The target was the secretion system C-terminal sorting domain-containing protein from a Poribacteria bacterium.

Target sequence: MSSETVYNYPNPFRSSQGTTFRYVANEEVEEITVQIFNLNGEPIGILRRNGDGDIKWPNPDLNFGLYVYQMEVQLGTGQTRTFQRLLQVE

Starting nanobody, numbered sequentially along the chain: QVQLQESGGGLVQAGGSLRLSCAASGSLSGLLASGWYRQAPGKEREFVAAIARSGKTYYADSVKGRFTISRDNAKNTVYLQMNSLKPEDTAVYYCAVFIMPRRLISYWGQGTQVTVSS

Here is the predicted structure of the unmutated complex.
Amino acid sequence: MSSETVYNYPNPFRSSQGTTFRYVANEEVEEITVQIFNLNGEPIGILRRNGDGDIKWPNPDLNFGLYVYQMEVQLGTGQTRTFQRLLQVE
Amino acid sequence: QVQLQESGGGLVQAGGSLRLSCAASGSLSGLLASGWYRQAPGKEREFVAAIARSGKTYYADSVKGRFTISRDNAKNTVYLQMNSLKPEDTAVYYCAVFIMPRRLISYWGQGTQVTVSS
């Protein structure tokens, strides 16, 4: 059985609501980085957090549509995990 | 390289239905999502629907409940079932594929005309 390890909520979201990025795992997390791209591959934002926890993105100034985010999770072991997901601004 | 071939466009009366298809050829390694965009004359291209690698679907508010995106992985084909069509749905519909091996690359089809008469 699989479960969502990486997601954002709400998704879709309105820019005025913002969204929250979450990594779900039973392992020690040293740092989480979320980089956001438009569909042309241009970076439009980056968010970082030390340790496990949610990363909030309040009121991003984005047009309606789809974007991609890449979450990089640096574990206490030194290992890095990378995930890519879609987010929708409505 | 990825090549996309749309089909299924045409003329239909309001309230009618069409099914668009987008067949992909080439390597889909690193696929994030496939989707549909549309562009009406004098307007910017706008998002319609997308389906992520995971199967999660996304829709523009203007089409929710009327359009359904689906995928046949065996045929590398994405479909857009368009029901309850309205004249404002008239546009050129473009298939798109988004791939991120080391950077995001987008591929687009040449477009298929959908015309909804009142």
């Amino acid at each position: 059985m699989s479960s969502e390890t990486v997601y954002n909520y709400p998704n879709p979201f309105r820019s005025s609501q913002g969204t929250t990025f979450r990594y779900v795992a039973n392992e020690e997390v040293e740092e989480i980085t979320v980089q956001i791209f438009n569909l042309n591959g241009e970076p439009i934002g980056i968010l970082r957090r030390n340790g496990d926890g949610d990363i909030k993105w309040p009121n991003p100034d984005l047009n309606f549509g789809l974007y991609v985010y890449q979450m990089e999770v640096q574990l206490g072991t030194g290992q890095t995990r990378t995930f890519q997901r879609l987010l929708q601004v409505e | 390289q990825v090549q996309l071939q749309e089909s299924g466009g045409g003329l239909v009366q309001a309230g009618g239905s069409l099914r668009l298809s987008c067949a992909a050829s080439g390597s889909l390694s690193g696929l994030l999502a496939s989707g549909w965009y549309r562009q009406a004359p004098g307007k910017e291209r706008e998002f319609v629907a997308a389906i992520a690698r995971s199967g999660k679907t996304y829709y523009a508010d203007s089409v929710k409940g009327r359009f359904t995106i689906s995928r046949d992985n065996a045929k590398n084909t994405v479909y857009l079932q368009m029901n309850s069509l309205k004249p404002e749905d008239t546009a050129v519909y473009y298939c798109a594929v988004f791939i991120m091996p080391r950077r995001l690359i987008s591929y687009w089809g040449q477009g298929t005309q959908v015309t909804v008469s009142s």

All structures and effects described here were computed, and none was measured in an experiment.

The first mutant was Leu104Thr in the nanobody's CDR3, where the leucine lay against the target's Leu39, Gly41 and Val68. This was expected to hurt binding badly. No reliable pose emerged, so there were no new contacts to inspect, but the shorter, more polar threonine probably covered that greasy patch poorly. The starting sequence remained the working design.

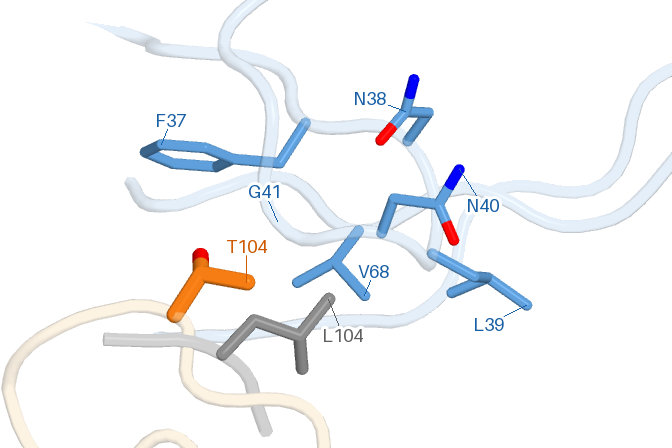
Leu104Thr near target Leu39, Gly41 and Val68, with the old side chain in gray, the new one in orange and target residues in blue. Here and below, any dashes link polar atoms that lie close in one sampled model; the text follows the consensus of the predictions, so the two can differ.

Leu32Pro changed a CDR1 leucine that rested on the target's Val68 and Gln84. The mutation was expected to hurt severely and was dropped. The model could not place this nanobody with confidence. Proline has less reach than leucine and restricts the backbone, so it may have both removed packing and bent the loop.

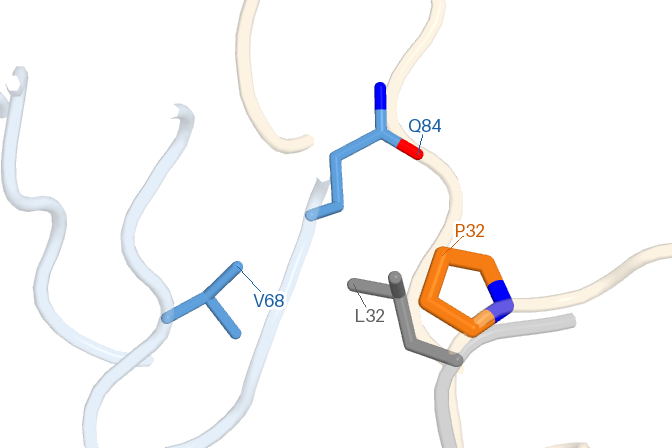
Leu32Pro with target Val68 and Gln84.

Next door in CDR1, Ala33Glu replaced a methyl group touching the target's Leu86. It too was expected to hurt a great deal, and no trustworthy complex was found. A long, charged side chain likely had neither room nor a polar partner beside that leucine. Ala33 stayed.

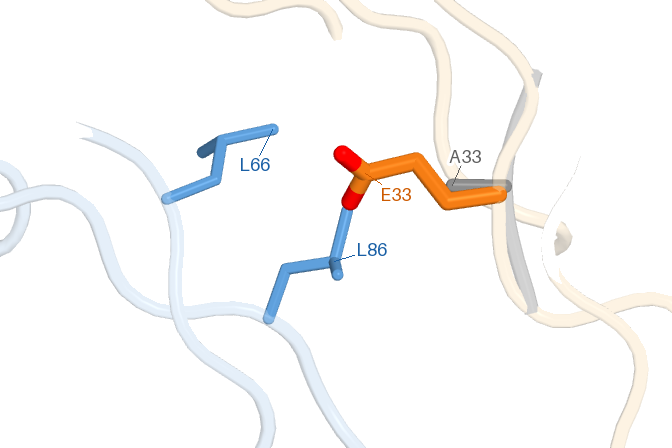
Ala33Glu, laid onto the earlier design's pose, with target Leu66 and Leu86.

Tyr58Trp altered the CDR2 ring that sat against the target's Leu66, Leu86 and Gln88. Tryptophan was expected to do major harm and was not kept. The binding pose became uncertain, perhaps because the fused rings were too broad for a space that accommodated a single ring.

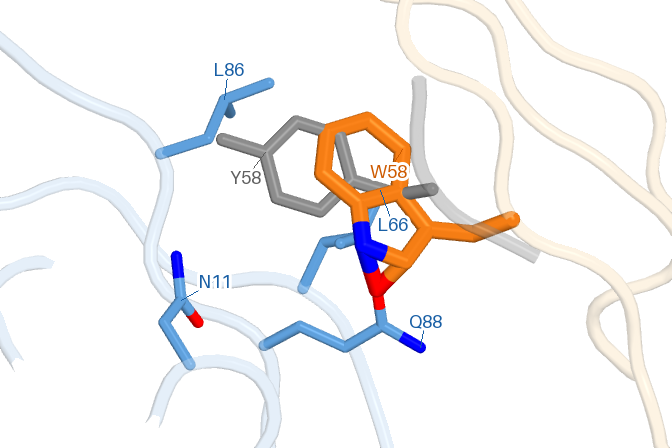
Tyr58Trp with target Asn11, Leu66, Leu86 and Gln88.

In CDR3, Met100Trp replaced a methionine that contacted the target's Phe37 and Gln84. This was expected to help, and the mutant became the working design. Trp100 kept those partners and also reached the target's Val68 and Gln70, while the nanobody's Ser106 gained a hydrogen bond to the backbone of target Leu39. A broad, rigid ring system probably covered this partly aromatic surface better than the thin, flexible methionine had.

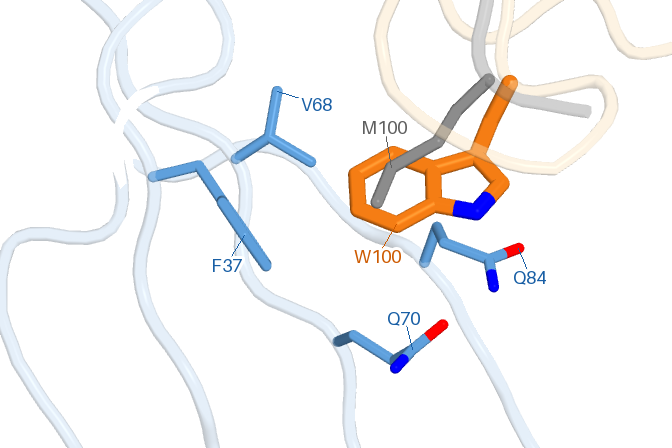
Met100Trp with target Phe37, Val68, Gln70 and Gln84.

On that background, Tyr58Leu exchanged the ring lying on target Leu66, Leu86 and Gln88 for a branched aliphatic chain. It was expected to hurt heavily, so the tyrosine stayed. Leu58 held on to Gln88 alone, and the salt bridge from nanobody Lys64 to target Glu90 disappeared. The nanobody's Phe47 picked up target Phe64, but its Arg53 came close to the similarly charged target Arg85. Leucine seemed unable to span the surface the ring had covered, letting the interface shift.

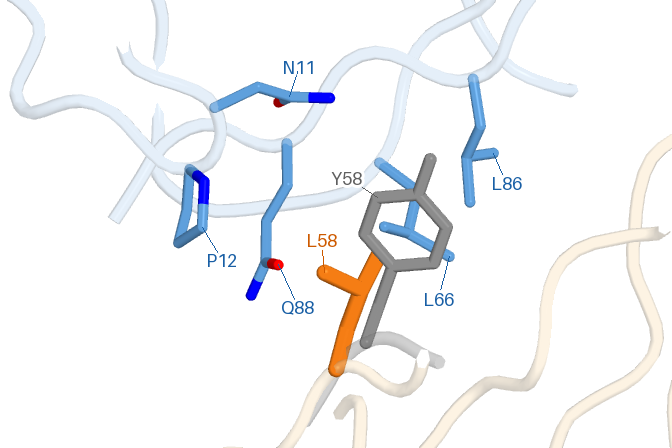
Tyr58Leu with target Asn11, Pro12, Leu66, Leu86 and Gln88.

Tyr59His concerned a CDR2 residue whose link to the target's Gln88 was a backbone hydrogen bond. It was expected to make little difference, and the working design was left alone. His59 preserved the bond, and the nanobody's Phe47 added a contact with target Gly65. A main-chain interaction can survive a side-chain swap, which probably explained the tolerance.

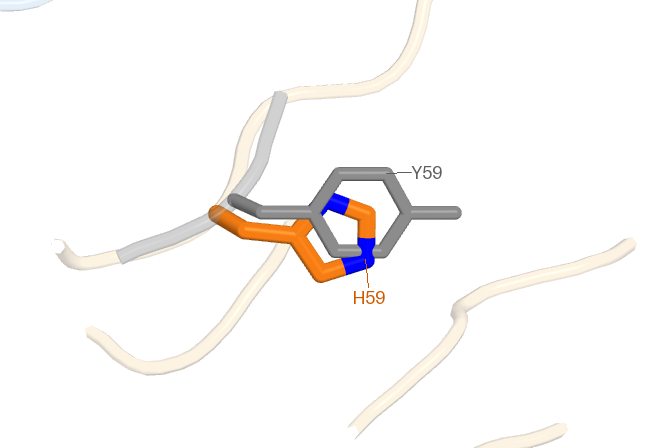
Tyr59His, with no target residue near enough to be drawn.

Leu104Gly removed the CDR3 side chain that covered target Leu39, Gly41 and Val68. The change was expected to hurt greatly and was discarded. Gly104 only grazed the target's Asn40 and Gly41, and a new hydrogen bond from nanobody Trp100 to target Gln70 did not compensate. As with threonine, the likely problem was lost hydrophobic coverage.

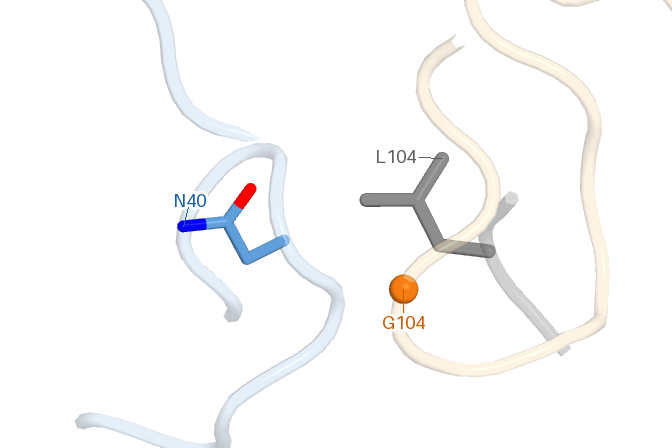
Leu104Gly with target Asn40, showing the old binder laid onto the new pose.

Ala50Phe put a ring at a CDR2 position where alanine just brushed the target's Leu66. This was expected to hurt, and Ala50 was retained. Phe50 did settle against Leu66, but the bond between nanobody Ser106 and the target's Leu39 backbone was lost. The extra bulk may have nudged the partners apart elsewhere, costing more than the local contact earned.

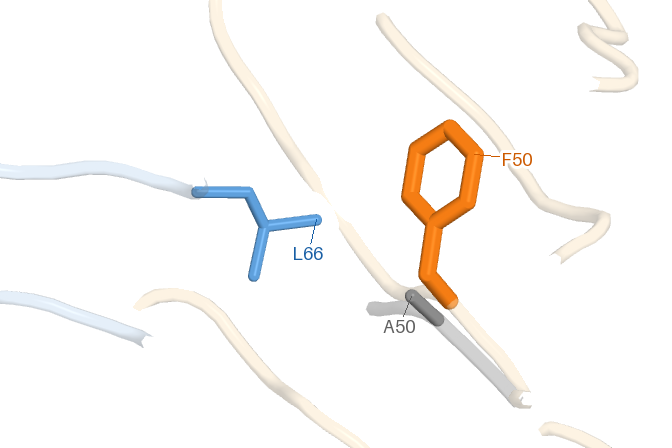
Ala50Phe with target Leu66.

Tyr58Ile placed a beta-branched residue where the CDR2 tyrosine met target Leu66, Leu86 and Gln88. Isoleucine was expected to hurt considerably and was set aside. Like leucine, it retained only Gln88, and nanobody Arg53 again approached target Arg85. Both the nanobody's Tyr59 backbone bond to target Gln88 and its Lys64 salt bridge to target Glu90 were lost. Being hydrophobic was apparently not enough without the reach and flat face of a ring.

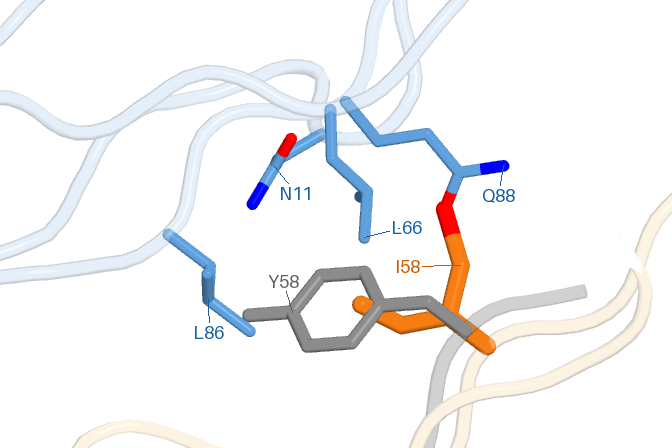
Tyr58Ile with target Asn11, Leu66, Leu86 and Gln88.

Leu32Glu introduced a charge where the CDR1 leucine touched target Val68 and Gln84. It was expected to hurt by a wide margin, so Leu32 remained. Glu32 stayed against Gln84 but lost Val68, and nanobody Arg53 ended up near target Arg85. Together with the proline result, this suggested that the position needed a nonpolar side chain able to reach the valine.

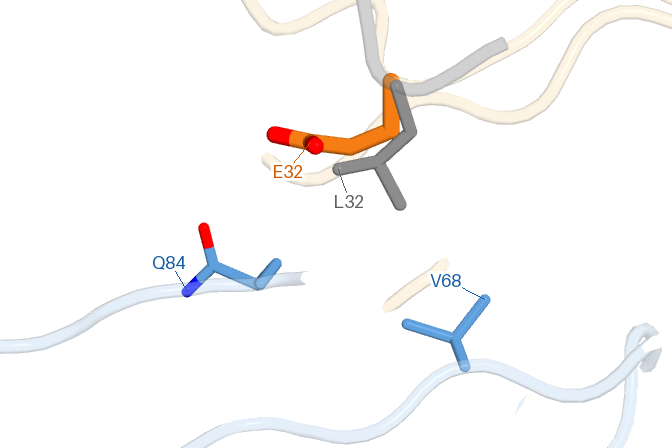
Leu32Glu with target Val68 and Gln84.

Tyr58Phe removed just the hydroxyl from the ring contacting target Leu66, Leu86 and Gln88. The mutation was expected to help, and it joined Trp100 in the working design. Phe58 kept the same partners, so the contacts alone did not explain the gain. Possibly the hydroxyl had been costly to bury beside the leucines. A single six-membered ring appeared to fit here in a way that tryptophan and the aliphatic residues had not.

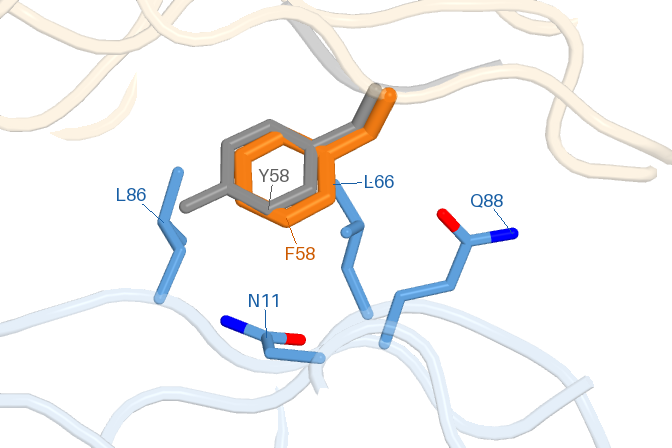
Tyr58Phe with target Asn11, Leu66, Leu86 and Gln88.

Ala52Gly trimmed a CDR2 alanine that made only glancing contact with target Leu86. This was expected to hurt and was not carried forward. Gly52 still skimmed Leu86, while nanobody Ser106 lost its bond to the target's Leu39 backbone. The local contacts offered little explanation, though glycine may have made CDR2 too flexible.

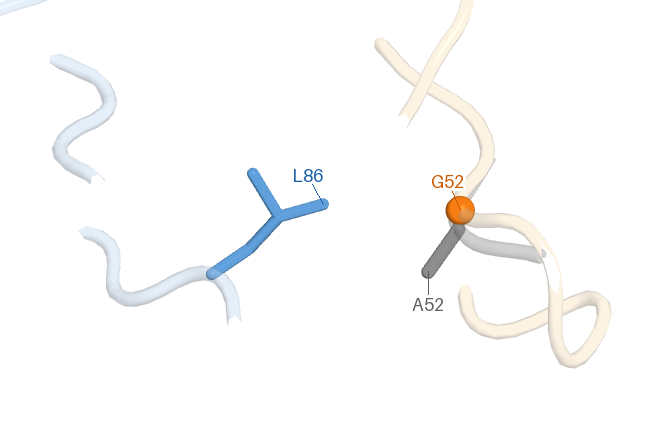
Ala52Gly with target Leu86.

Leu104Phe enlarged the CDR3 side chain resting on target Leu39, Gly41 and Val68. Phenylalanine was expected to hurt, and the leucine was kept. Phe104 maintained those contacts and added target Asn40, but the nearby nanobody Ser106 no longer bonded to the Leu39 backbone. The ring probably supplied the coverage that threonine and glycine lacked while being too bulky for the loop to sit properly.

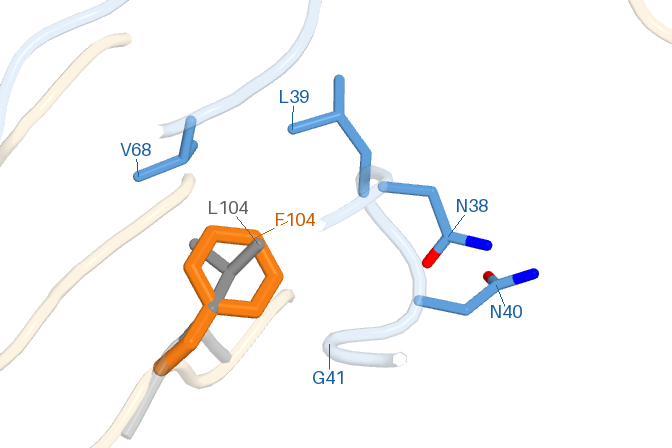
Leu104Phe with target Asn38, Leu39, Asn40, Gly41 and Val68.

Ala33Gly took away the CDR1 methyl that pressed on target Leu86. It was expected to help, and it entered the working design alongside Phe58 and Trp100. Gly33 itself hardly met Leu86, but the nanobody's Ala50 now rested on target Leu66, and its Lys56 and Phe58 reached target Asn11. Removing the methyl may have let CDR2 settle closer. A cramped site would also account for the earlier result with glutamate.

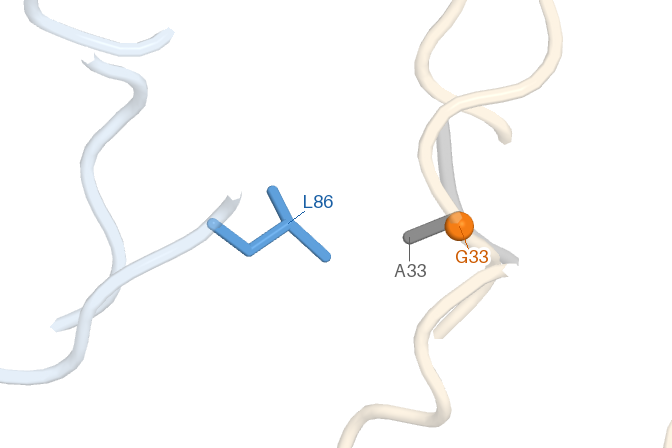
Ala33Gly with target Leu86.

Ala52Glu lengthened the CDR2 residue that lightly touched target Leu86. It was expected neither to help nor to hurt appreciably, so Ala52 stayed. Glu52 lay against Leu86 and hydrogen-bonded to its backbone, while nanobody Phe58 lost contact with target Leu87. Those changes, along with the cost of stripping water from a carboxylate, may have cancelled out. The position seemed to tolerate a longer side chain better than having none.

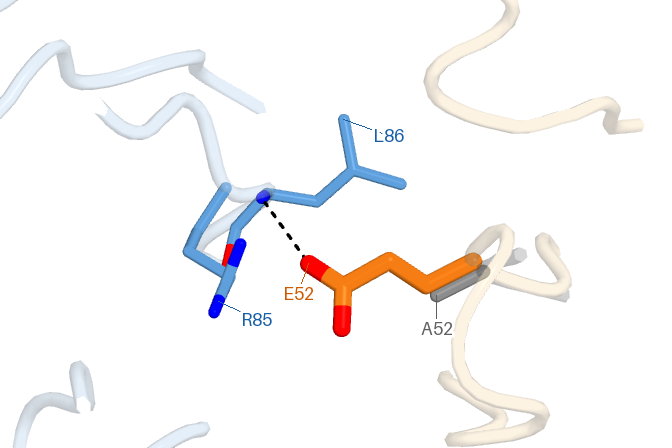
Ala52Glu with target Arg85 and Leu86.

The best design overall therefore carried Ala33Gly, Tyr58Phe and Met100Trp. It was expected to bind far better than the starting nanobody, and its interface was predicted with confidence.

Final sequence: QVQLQESGGGLVQAGGSLRLSCAASGSLSGLLGSGWYRQAPGKEREFVAAIARSGKTFYADSVKGRFTISRDNAKNTVYLQMNSLKPEDTAVYYCAVFIWPRRLISYWGQGTQVTVSS

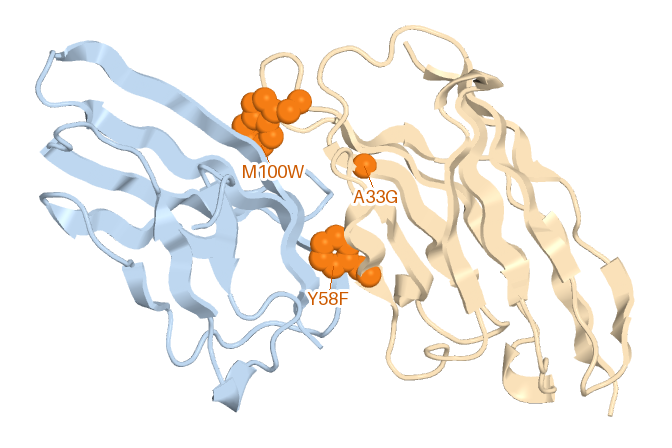
The whole final complex, with the target in pale blue, the nanobody in pale orange and the side chains that differ from the start as orange spheres.

Overall, the predictions favored well-fitted hydrophobic side chains over the target's strand residues Phe37, Leu66, Val68 and Leu86 and its loop residue Leu39. On the nanobody, that meant phenylalanine at 58 against target Leu66, Leu86 and Gln88, and tryptophan at 100 across target Phe37, Val68, Gln70 and Gln84. Leucine was preferred both at 32, beside target Val68 and Gln84, and at 104, beside target Leu39, Gly41 and Val68. Small residues suited the positions close to the target's leucines, with glycine at 33 and alanine at 50, while 52 accepted alanine or glutamate.

The favored design also kept polar links from nanobody Tyr59 to target Gln88, Lys64 to target Glu90, Lys56 to target Asn11, and Ser106 to target Leu39. The predictions argued against glutamate at nanobody positions 32 or 33, proline at 32, tryptophan or branched aliphatic residues at 58, a ring at 50, glycine at 52, and either shrinking or enlarging Leu104. An added local contact was not enough on its own when it came at the expense of interactions elsewhere in the interface.